# Side-chain changes in a nanobody modelled against a PaaI family thioesterase

The target was a PaaI family thioesterase from Campylobacterales, possibly one domain of the full protein. The site lay across several strands and adjoining loops.

Target sequence: MGLKEKTHINIIELFTKLLGEKIRDFTLPPPSFEMMQCEIIDFNEAEKSLITKLPVLEQWQNPYGTMQGGMINAAIDNAVGPLSMLVAAPNMTRTIETKLIKAITMDIGFIYVKAKLAEEKKRRLTFEVEVVDENGVVYASSRVVNFIL

Starting nanobody: EVQLVESGGGLVEAGGSLRLSCVASGLTLSTYSAAWFRQVPGQEREFVSHIGFIGDTTYYADSVKGRFTISRDNAKNAMYLQMNELKPDDTAVYYCAASFFSIIDLGRPGSYDFWGQGTQVTVSS

The two are predicted to dock like this:
Amino acid sequence: MGLKEKTHINIIELFTKLLGEKIRDFTLPPPSFEMMQCEIIDFNEAEKSLITKLPVLEQWQNPYGTMQGGMINAAIDNAVGPLSMLVAAPNMTRTIETKLIKAITMDIGFIYVKAKLAEEKKRRLTFEVEVVDENGVVYASSRVVNFIL
Amino acid sequence: EVQLVESGGGLVEAGGSLRLSCVASGLTLSTYSAAWFRQVPGQEREFVSHIGFIGDTTYYADSVKGRFTISRDNAKNAMYLQMNELKPDDTAVYYCAASFFSIIDLGRPGSYDFWGQGTQVTVSS
Repeated sequence: MGLKEKTHINIIELFTKLLGEKIRDFTLPPPSFEMMQCEIIDFNEAEKSLITKLPVLEQWQNPYGTMQGGMINAAIDNAVGPLSMLVAAPNMTRTIETKLIKAITMDIGFIYVKAKLAEEKKRRLTFEVEVVDENGVVYASSRVVNFIL
Repeated sequence: EVQLVESGGGLVEAGGSLRLSCVASGLTLSTYSAAWFRQVPGQEREFVSHIGFIGDTTYYADSVKGRFTISRDNAKNAMYLQMNELKPDDTAVYYCAASFFSIIDLGRPGSYDFWGQGTQVTVSS
């Protein structure tokens, strides 16, 4: 109840409107989303965009003290997942293609994942995603392809 | 369709003040990084100021620091540039710019996807 009720966006209310009685068939927020302490801080239906916020945690560090690339991809998919549910028919991730541009260290405090549906062509959904700081300076960029089931 | 529309330019005496406005449509400016640039004919666009999408973090070019203040009003989908202690060297066309993605360098015009048409500021001595 705590973090979900304190998000900038009431995610339970938003997904309840989408799913109705079917919300009971889902685990929301997903355990991976909660594990990474993600918060949805913005959703824009018209632009088909969503922003999450998450802390940079010590347990995600590589031996050099920077966020492990696999954990960065998990943060990316934890933004695309909710966005895809809100803007498209049921779908699943096919590819995540990420460029790691700047090292993410704990002194950043928080990172933000900005995701936008860039293209829907037949059953293929293409998302553009960036991991940024509070100024929008990019640390990682990603192209995520999902397919409608 | 995205539009950024500047207003508030004009002719002002040195030492005076102007407030520029940039109103967005077709996008929600509060989730965008936004900036002001200016251009004198025959020169490249020069960075003036930037405002981030979180916490209203601001940056200024050295030439305007202390004189100009960037701000935003999310309810009006707008951002502003308060320009005080204007100098003849501030004469330029002022552009607002915004981007959801790809902010590699806050001071480079190429970082920004959307641009206004510009508003003329002329500072007389």

Numbering is sequential along each chain and follows no antibody scheme. All complexes were modelled, so both structures and binding outcomes are predictions rather than measurements. Each candidate changed the best nanobody so far, called the parent sequence, and was compared with it.

## Phe101Arg

Phe101 in CDR3 lay against target Lys114, Lys116 and Glu128 to Glu130. The Phe101Arg variant was predicted to bind about as well and was not retained. It adopted a different pose, with arginine hydrogen-bonding to the backbone of target Leu3 and Ile41, so the tie did not show that arginine suited the original site.

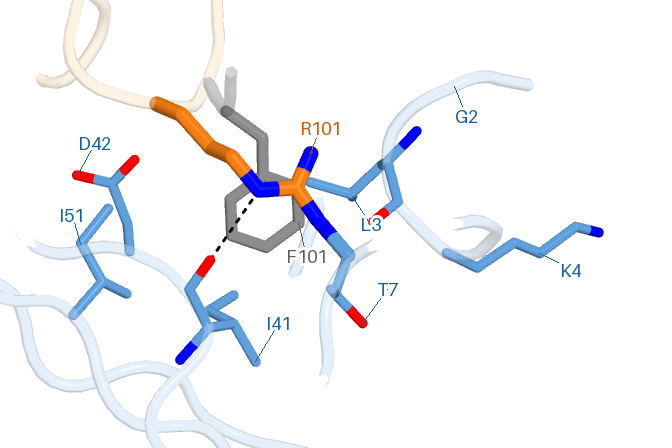
Phe101Arg with the parent superposed on the new pose, showing the old side chain in gray, the new in orange, and target residues including Leu3, Ile41 and Asp42 in blue. Here and below, any dashes link polar atoms that lie close in one sampled model; only those that persist from model to model count as bonds in the text.

## Ile54Tyr and Leu106Ile

Ile54 in CDR2 touched target Tyr112 and Glu134, while Leu106 in CDR3 touched target Val137. The predicted outcome was a large loss. In a new pose, Tyr54 met target Val129 and Glu130, and Ile106 had no lasting partner. The effects of the two changes could not be separated.

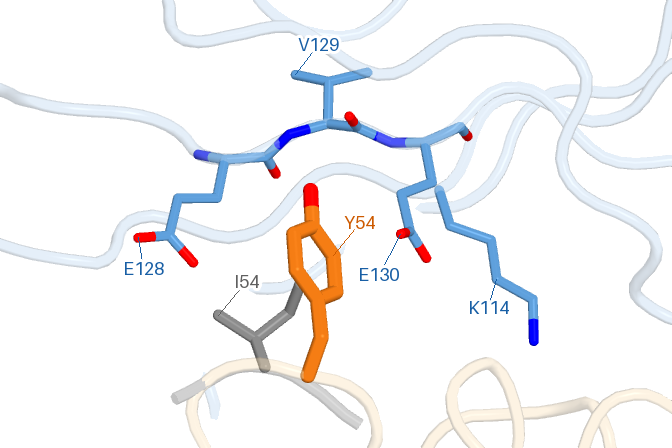
Ile54Tyr near target Val129 and Glu130, with the parent superposed on the new pose.

## Ile54Asn and Ser102Tyr

Ile54 was replaced alongside CDR3 Ser102, which hydrogen-bonded to target Glu130. Modelled binding moved sharply downward. No reliable pose emerged, leaving no contacts to explain the result.

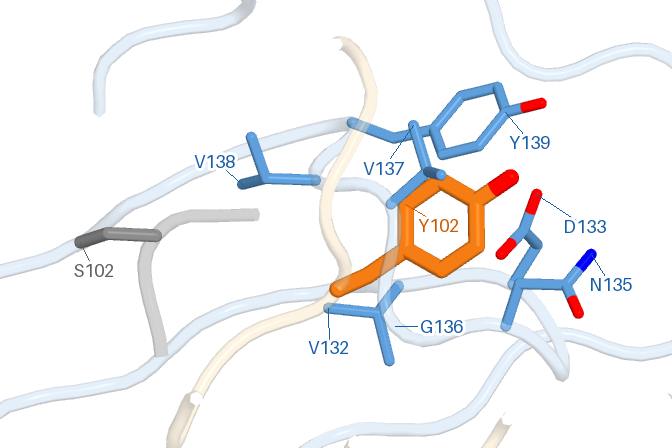
Ser102Tyr superposed on the parent's pose, near target Val132, Gly136 and Val138.

## Gly26Arg and Ser102Asp

Gly26 in CDR1 only grazed target Glu47, and Ser102 bonded to target Glu130. Much weaker binding was computed for this pair. The nanobody sat differently, with Arg26 brushing target Asn135 and Asp102 close to the like charge of target Glu47. An acid may have been unwelcome beside Glu130 too, although it was not tested alone.

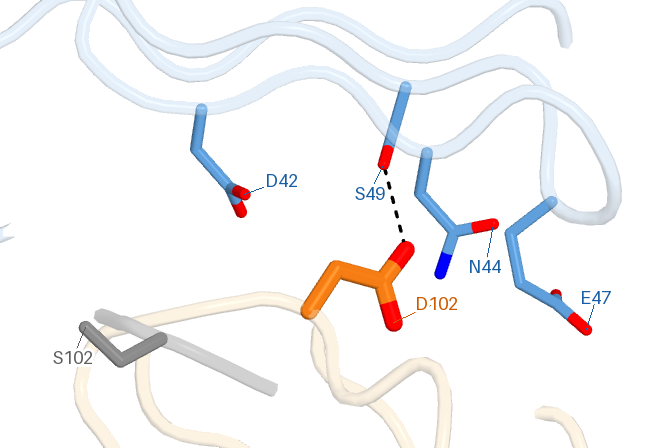
Ser102Asp near target Asp42, Asn44, Glu47 and Ser49, with the parent superposed on the new pose.

## Thr31Asn

Thr31 in CDR1 rested on target Asp42 and Ile51 and bonded through its backbone to target Lys114. The Thr31Asn variant was predicted to bind better and became the parent sequence. Asparagine kept those contacts and added a hydrogen bond to Asp42, while binder Val2 and Phe114 gained contact with target Glu47. These additions plausibly accounted for the gain.

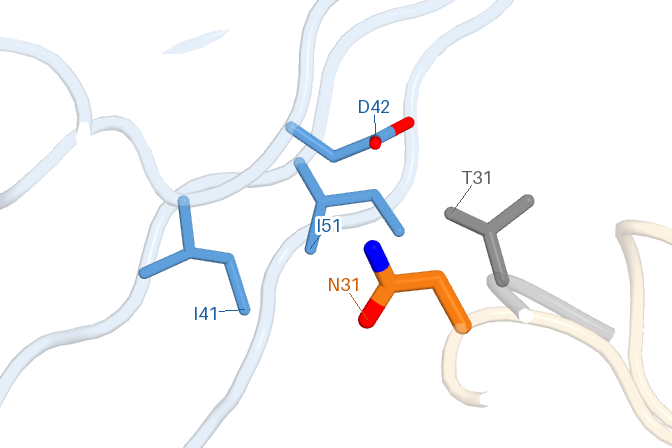
Thr31Asn beside target Ile41, Asp42 and Ile51.

## Tyr32Leu and Ile54Tyr

In this parent, CDR1 Tyr32 lightly touched target Asn44, Glu47 and Ser49, and Ile54 lay on target Tyr112. The predicted outcome was a large loss, and the model could not place the nanobody with confidence. Both candidates carrying Tyr54 had fared poorly, but each bore a second change.

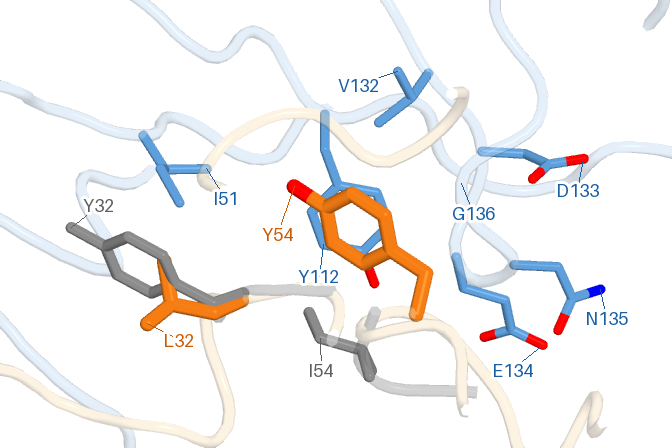
Ile54Tyr and Tyr32Leu superposed on the parent's pose, with target Ile51, Tyr112 and Glu134.

## Phe53Trp

Phe53 in CDR2 was enclosed by target Ile51, Tyr112, Lys114, Val132, Glu134 and Gly136. With tryptophan there, modelled binding fell steeply. The pose shifted, and Trp53 reached only target Ser49 and Lys114, suggesting that the double ring was too large for the space phenylalanine had filled.

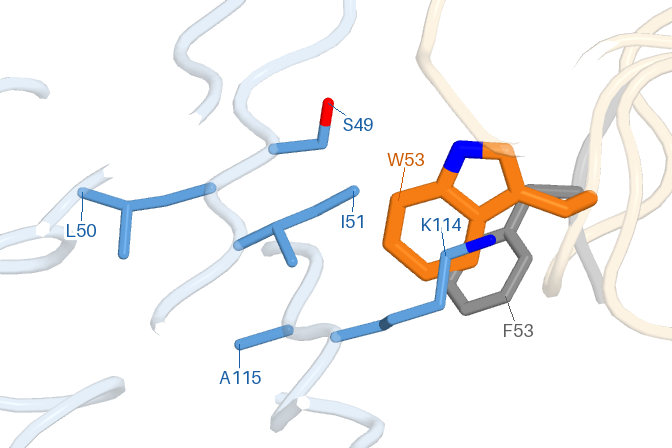
Phe53Trp near target Ser49, Ile51 and Lys114, with the parent superposed on the new pose.

## Ile54Glu and Gly55Leu

Ile54 touched target Tyr112, and its neighbour Gly55 shared a backbone hydrogen bond with target Glu134. The computed result was much weaker binding. Leu55 kept that bond, but Glu54 lay against target Lys6 and Glu134, and binder Phe53 lost contact with target Ile51 and Glu134. Adjacent acids or the bulk of leucine may have unseated the ring.

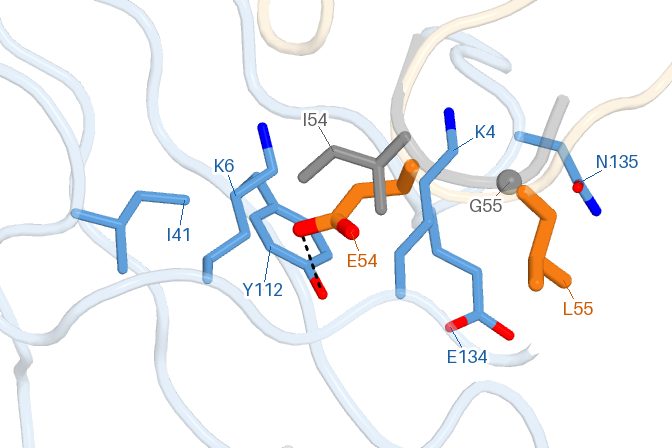
Ile54Glu and Gly55Leu with target Lys6, Tyr112, Glu134 and Asn135.

## Gly26Ile and Phe101Leu

The Gly26 backbone now bonded to target Asn44, and Phe101 lay between target Lys114, Lys116 and Glu128 to Glu130. This variant was predicted to bind far worse. The pose shifted, bringing Ile26 to target Asn135 and Leu101 to target Ile41 and Asp42. Both original sets of contacts were lost, so either change could have been responsible.

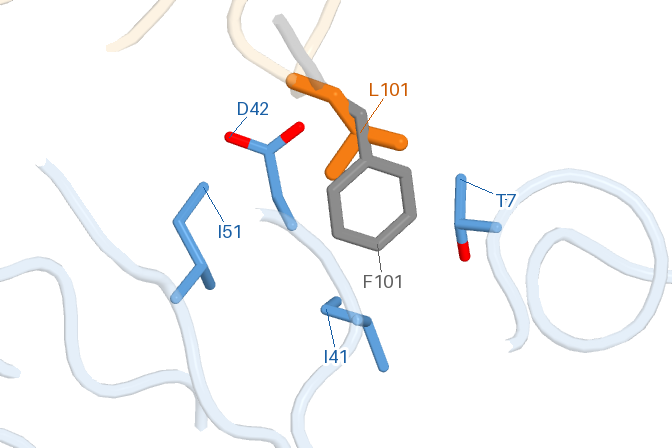
Phe101Leu near target Ile41 and Asp42, with the parent superposed on the new pose.

## Asn31Thr and Asp56Gly

Asn31 hydrogen-bonded to target Asp42, whereas Asp56 in CDR2 had no consistent contact. The predicted outcome was a gain, and both changes were carried forward. Thr31 gave up the Asp42 bond, and Gly56 formed no lasting contact, so the contacts did not explain the improvement. However, this candidate differed from the starting nanobody only by Asp56Gly, which pointed to that change. Glycine may have eased the CDR2 turn or removed repulsion from target Asp133 and Glu134.

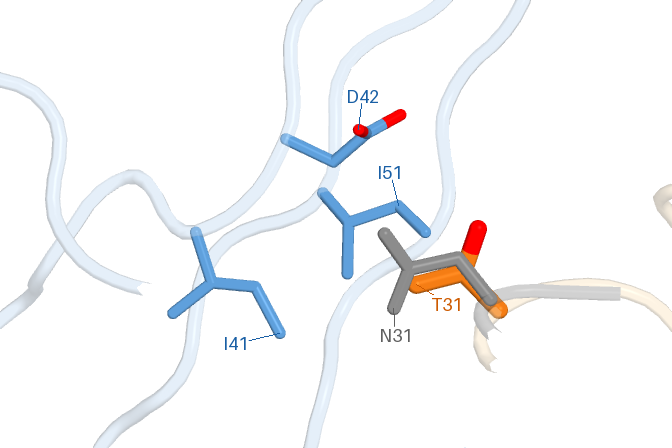
Asn31Thr beside target Ile41, Asp42 and Ile51.

## Gly55Ala and Ile103Pro

Gly55 bonded to the backbone of target Glu134, while CDR3 Ile103 no longer had a steady partner. Modelled binding moved upward, and this candidate became the parent sequence. Ala55 kept the bond and added packing against target Glu134 and Asn135, although binder Ser102 lost one bond to target Glu130. Pro103 made no persistent contact but may have stiffened its loop. Neither change was isolated.

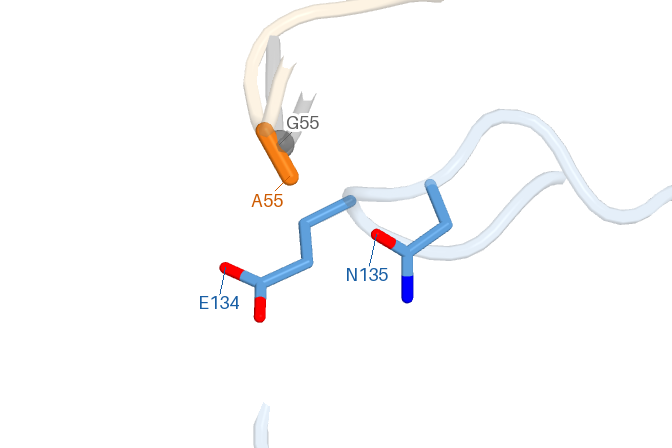
Gly55Ala beside target Glu134 and Asn135.

## Phe114Tyr

The binder's Phe114, late in CDR3, rested on target Glu47. Essentially unaltered binding was computed for tyrosine, and the parent was kept. A hydrogen bond to Glu47 replaced the packing, apparently an even exchange.

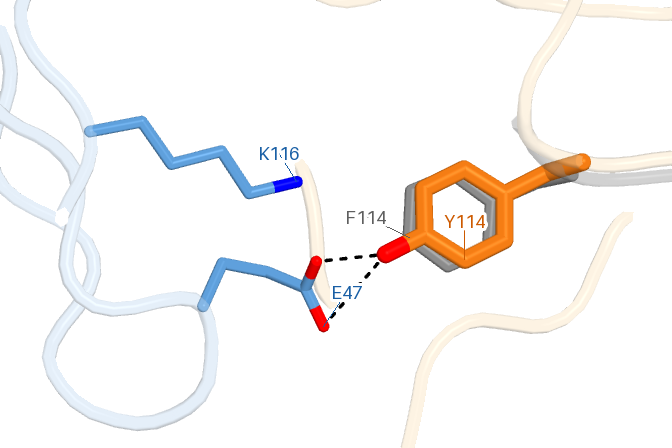
Phe114Tyr near target Glu47 and Lys116.

## Thr31Ile and Ser102Asn

Thr31 touched target Asp42 and Ile51 and bonded to target Lys114, while Ser102 bonded to target Glu130 and Gly136. The variant was predicted to bind worse. Asn102 preserved its bonds, but Ile31 lost the backbone bond to Lys114, and binder Thr28 lost one to Asp42. This hinted at a cost in CDR1, without clearing Asn102.

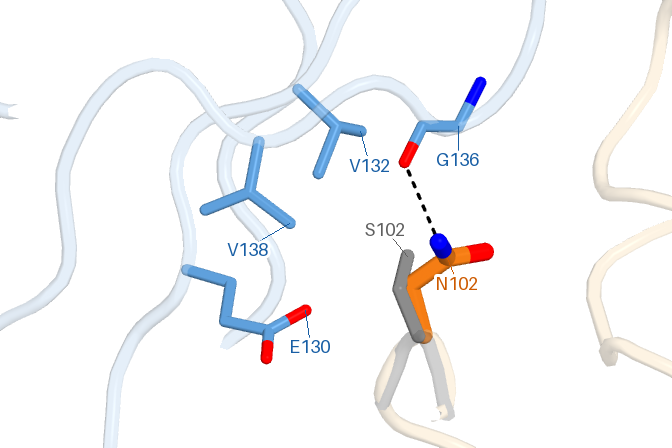
Ser102Asn among target Glu130, Val132, Gly136 and Val138.

## Phe53Leu and Phe114Leu

Phe53 filled the space bounded by target Ile51, Tyr112 and Val132, and binder Phe114 touched target Glu47. The predicted outcome was a large loss. Leu53 retained only target Lys114 and Gly136, and Leu114 lost its partner. Leucine probably underfilled the space that tryptophan had overfilled, though the second change may have contributed.

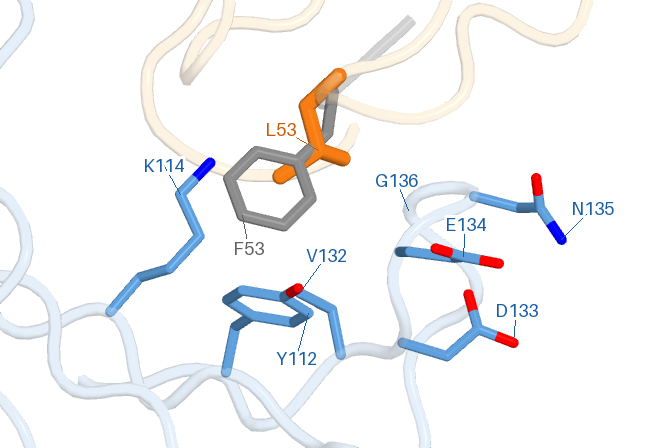
Phe53Leu with target Tyr112, Lys114, Val132 and Gly136.

## Phe101His

Phe101 still spanned target Lys114, Lys116 and Glu128 to Glu130. With histidine, modelled binding moved downward. His101 hydrogen-bonded to the backbone of target Lys114 and Glu128 but packed only against Glu128 and Glu130. In this pose, the new bonds apparently did not make up for a broader ring lying against the lysines.

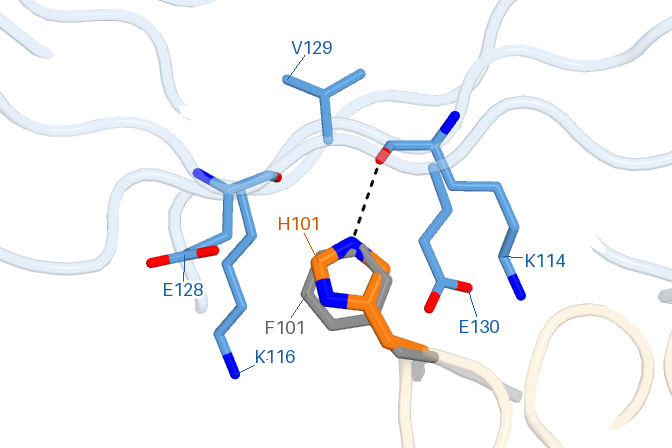
Phe101His among target Lys114, Lys116, Glu128 and Glu130.

## The final design

The best design carried Gly55Ala, Asp56Gly and Ile103Pro. It was predicted to bind far better than the starting nanobody, with a confidently modelled interface.

Final sequence: EVQLVESGGGLVEAGGSLRLSCVASGLTLSTYSAAWFRQVPGQEREFVSHIGFIAGTTYYADSVKGRFTISRDNAKNAMYLQMNELKPDDTAVYYCAASFFSPIDLGRPGSYDFWGQGTQVTVSS

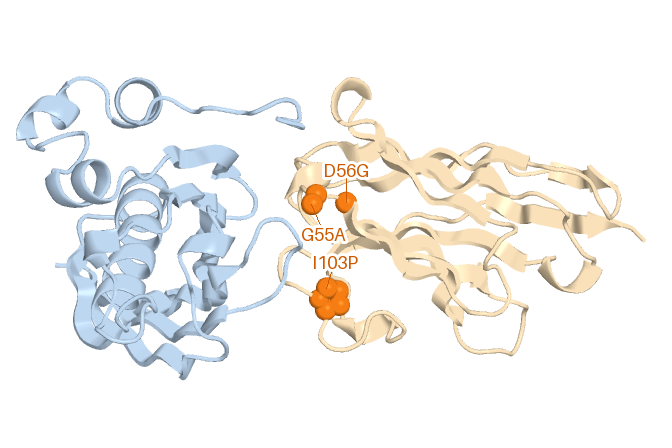
The final complex, with the target in pale blue, the binder in pale orange and side chains differing from the start as orange spheres.

The predictions favored an interface carried by three phenylalanines surrounding target Lys114. Binder Phe53 appeared to need exactly that ring size. Phe100, never varied, covered target Ser49, Ile51 and Lys114 to Lys116. Phe101 outperformed histidine, and arginine matched it only in another pose.

Around these rings, the models favored a small polar residue, threonine or asparagine, at binder position 31, and compact Ala55 and Gly56 beside the target's acidic loop. Pro103 was compatible with this arrangement, and binder position 114 accepted phenylalanine or tyrosine. Gly26, Ile54 and Ser102 were best left alone, although the evidence came only from paired changes. Overall, the predictions argued against resizing the ring at position 53 and, more tentatively, against acids or added bulk at positions 54 to 56.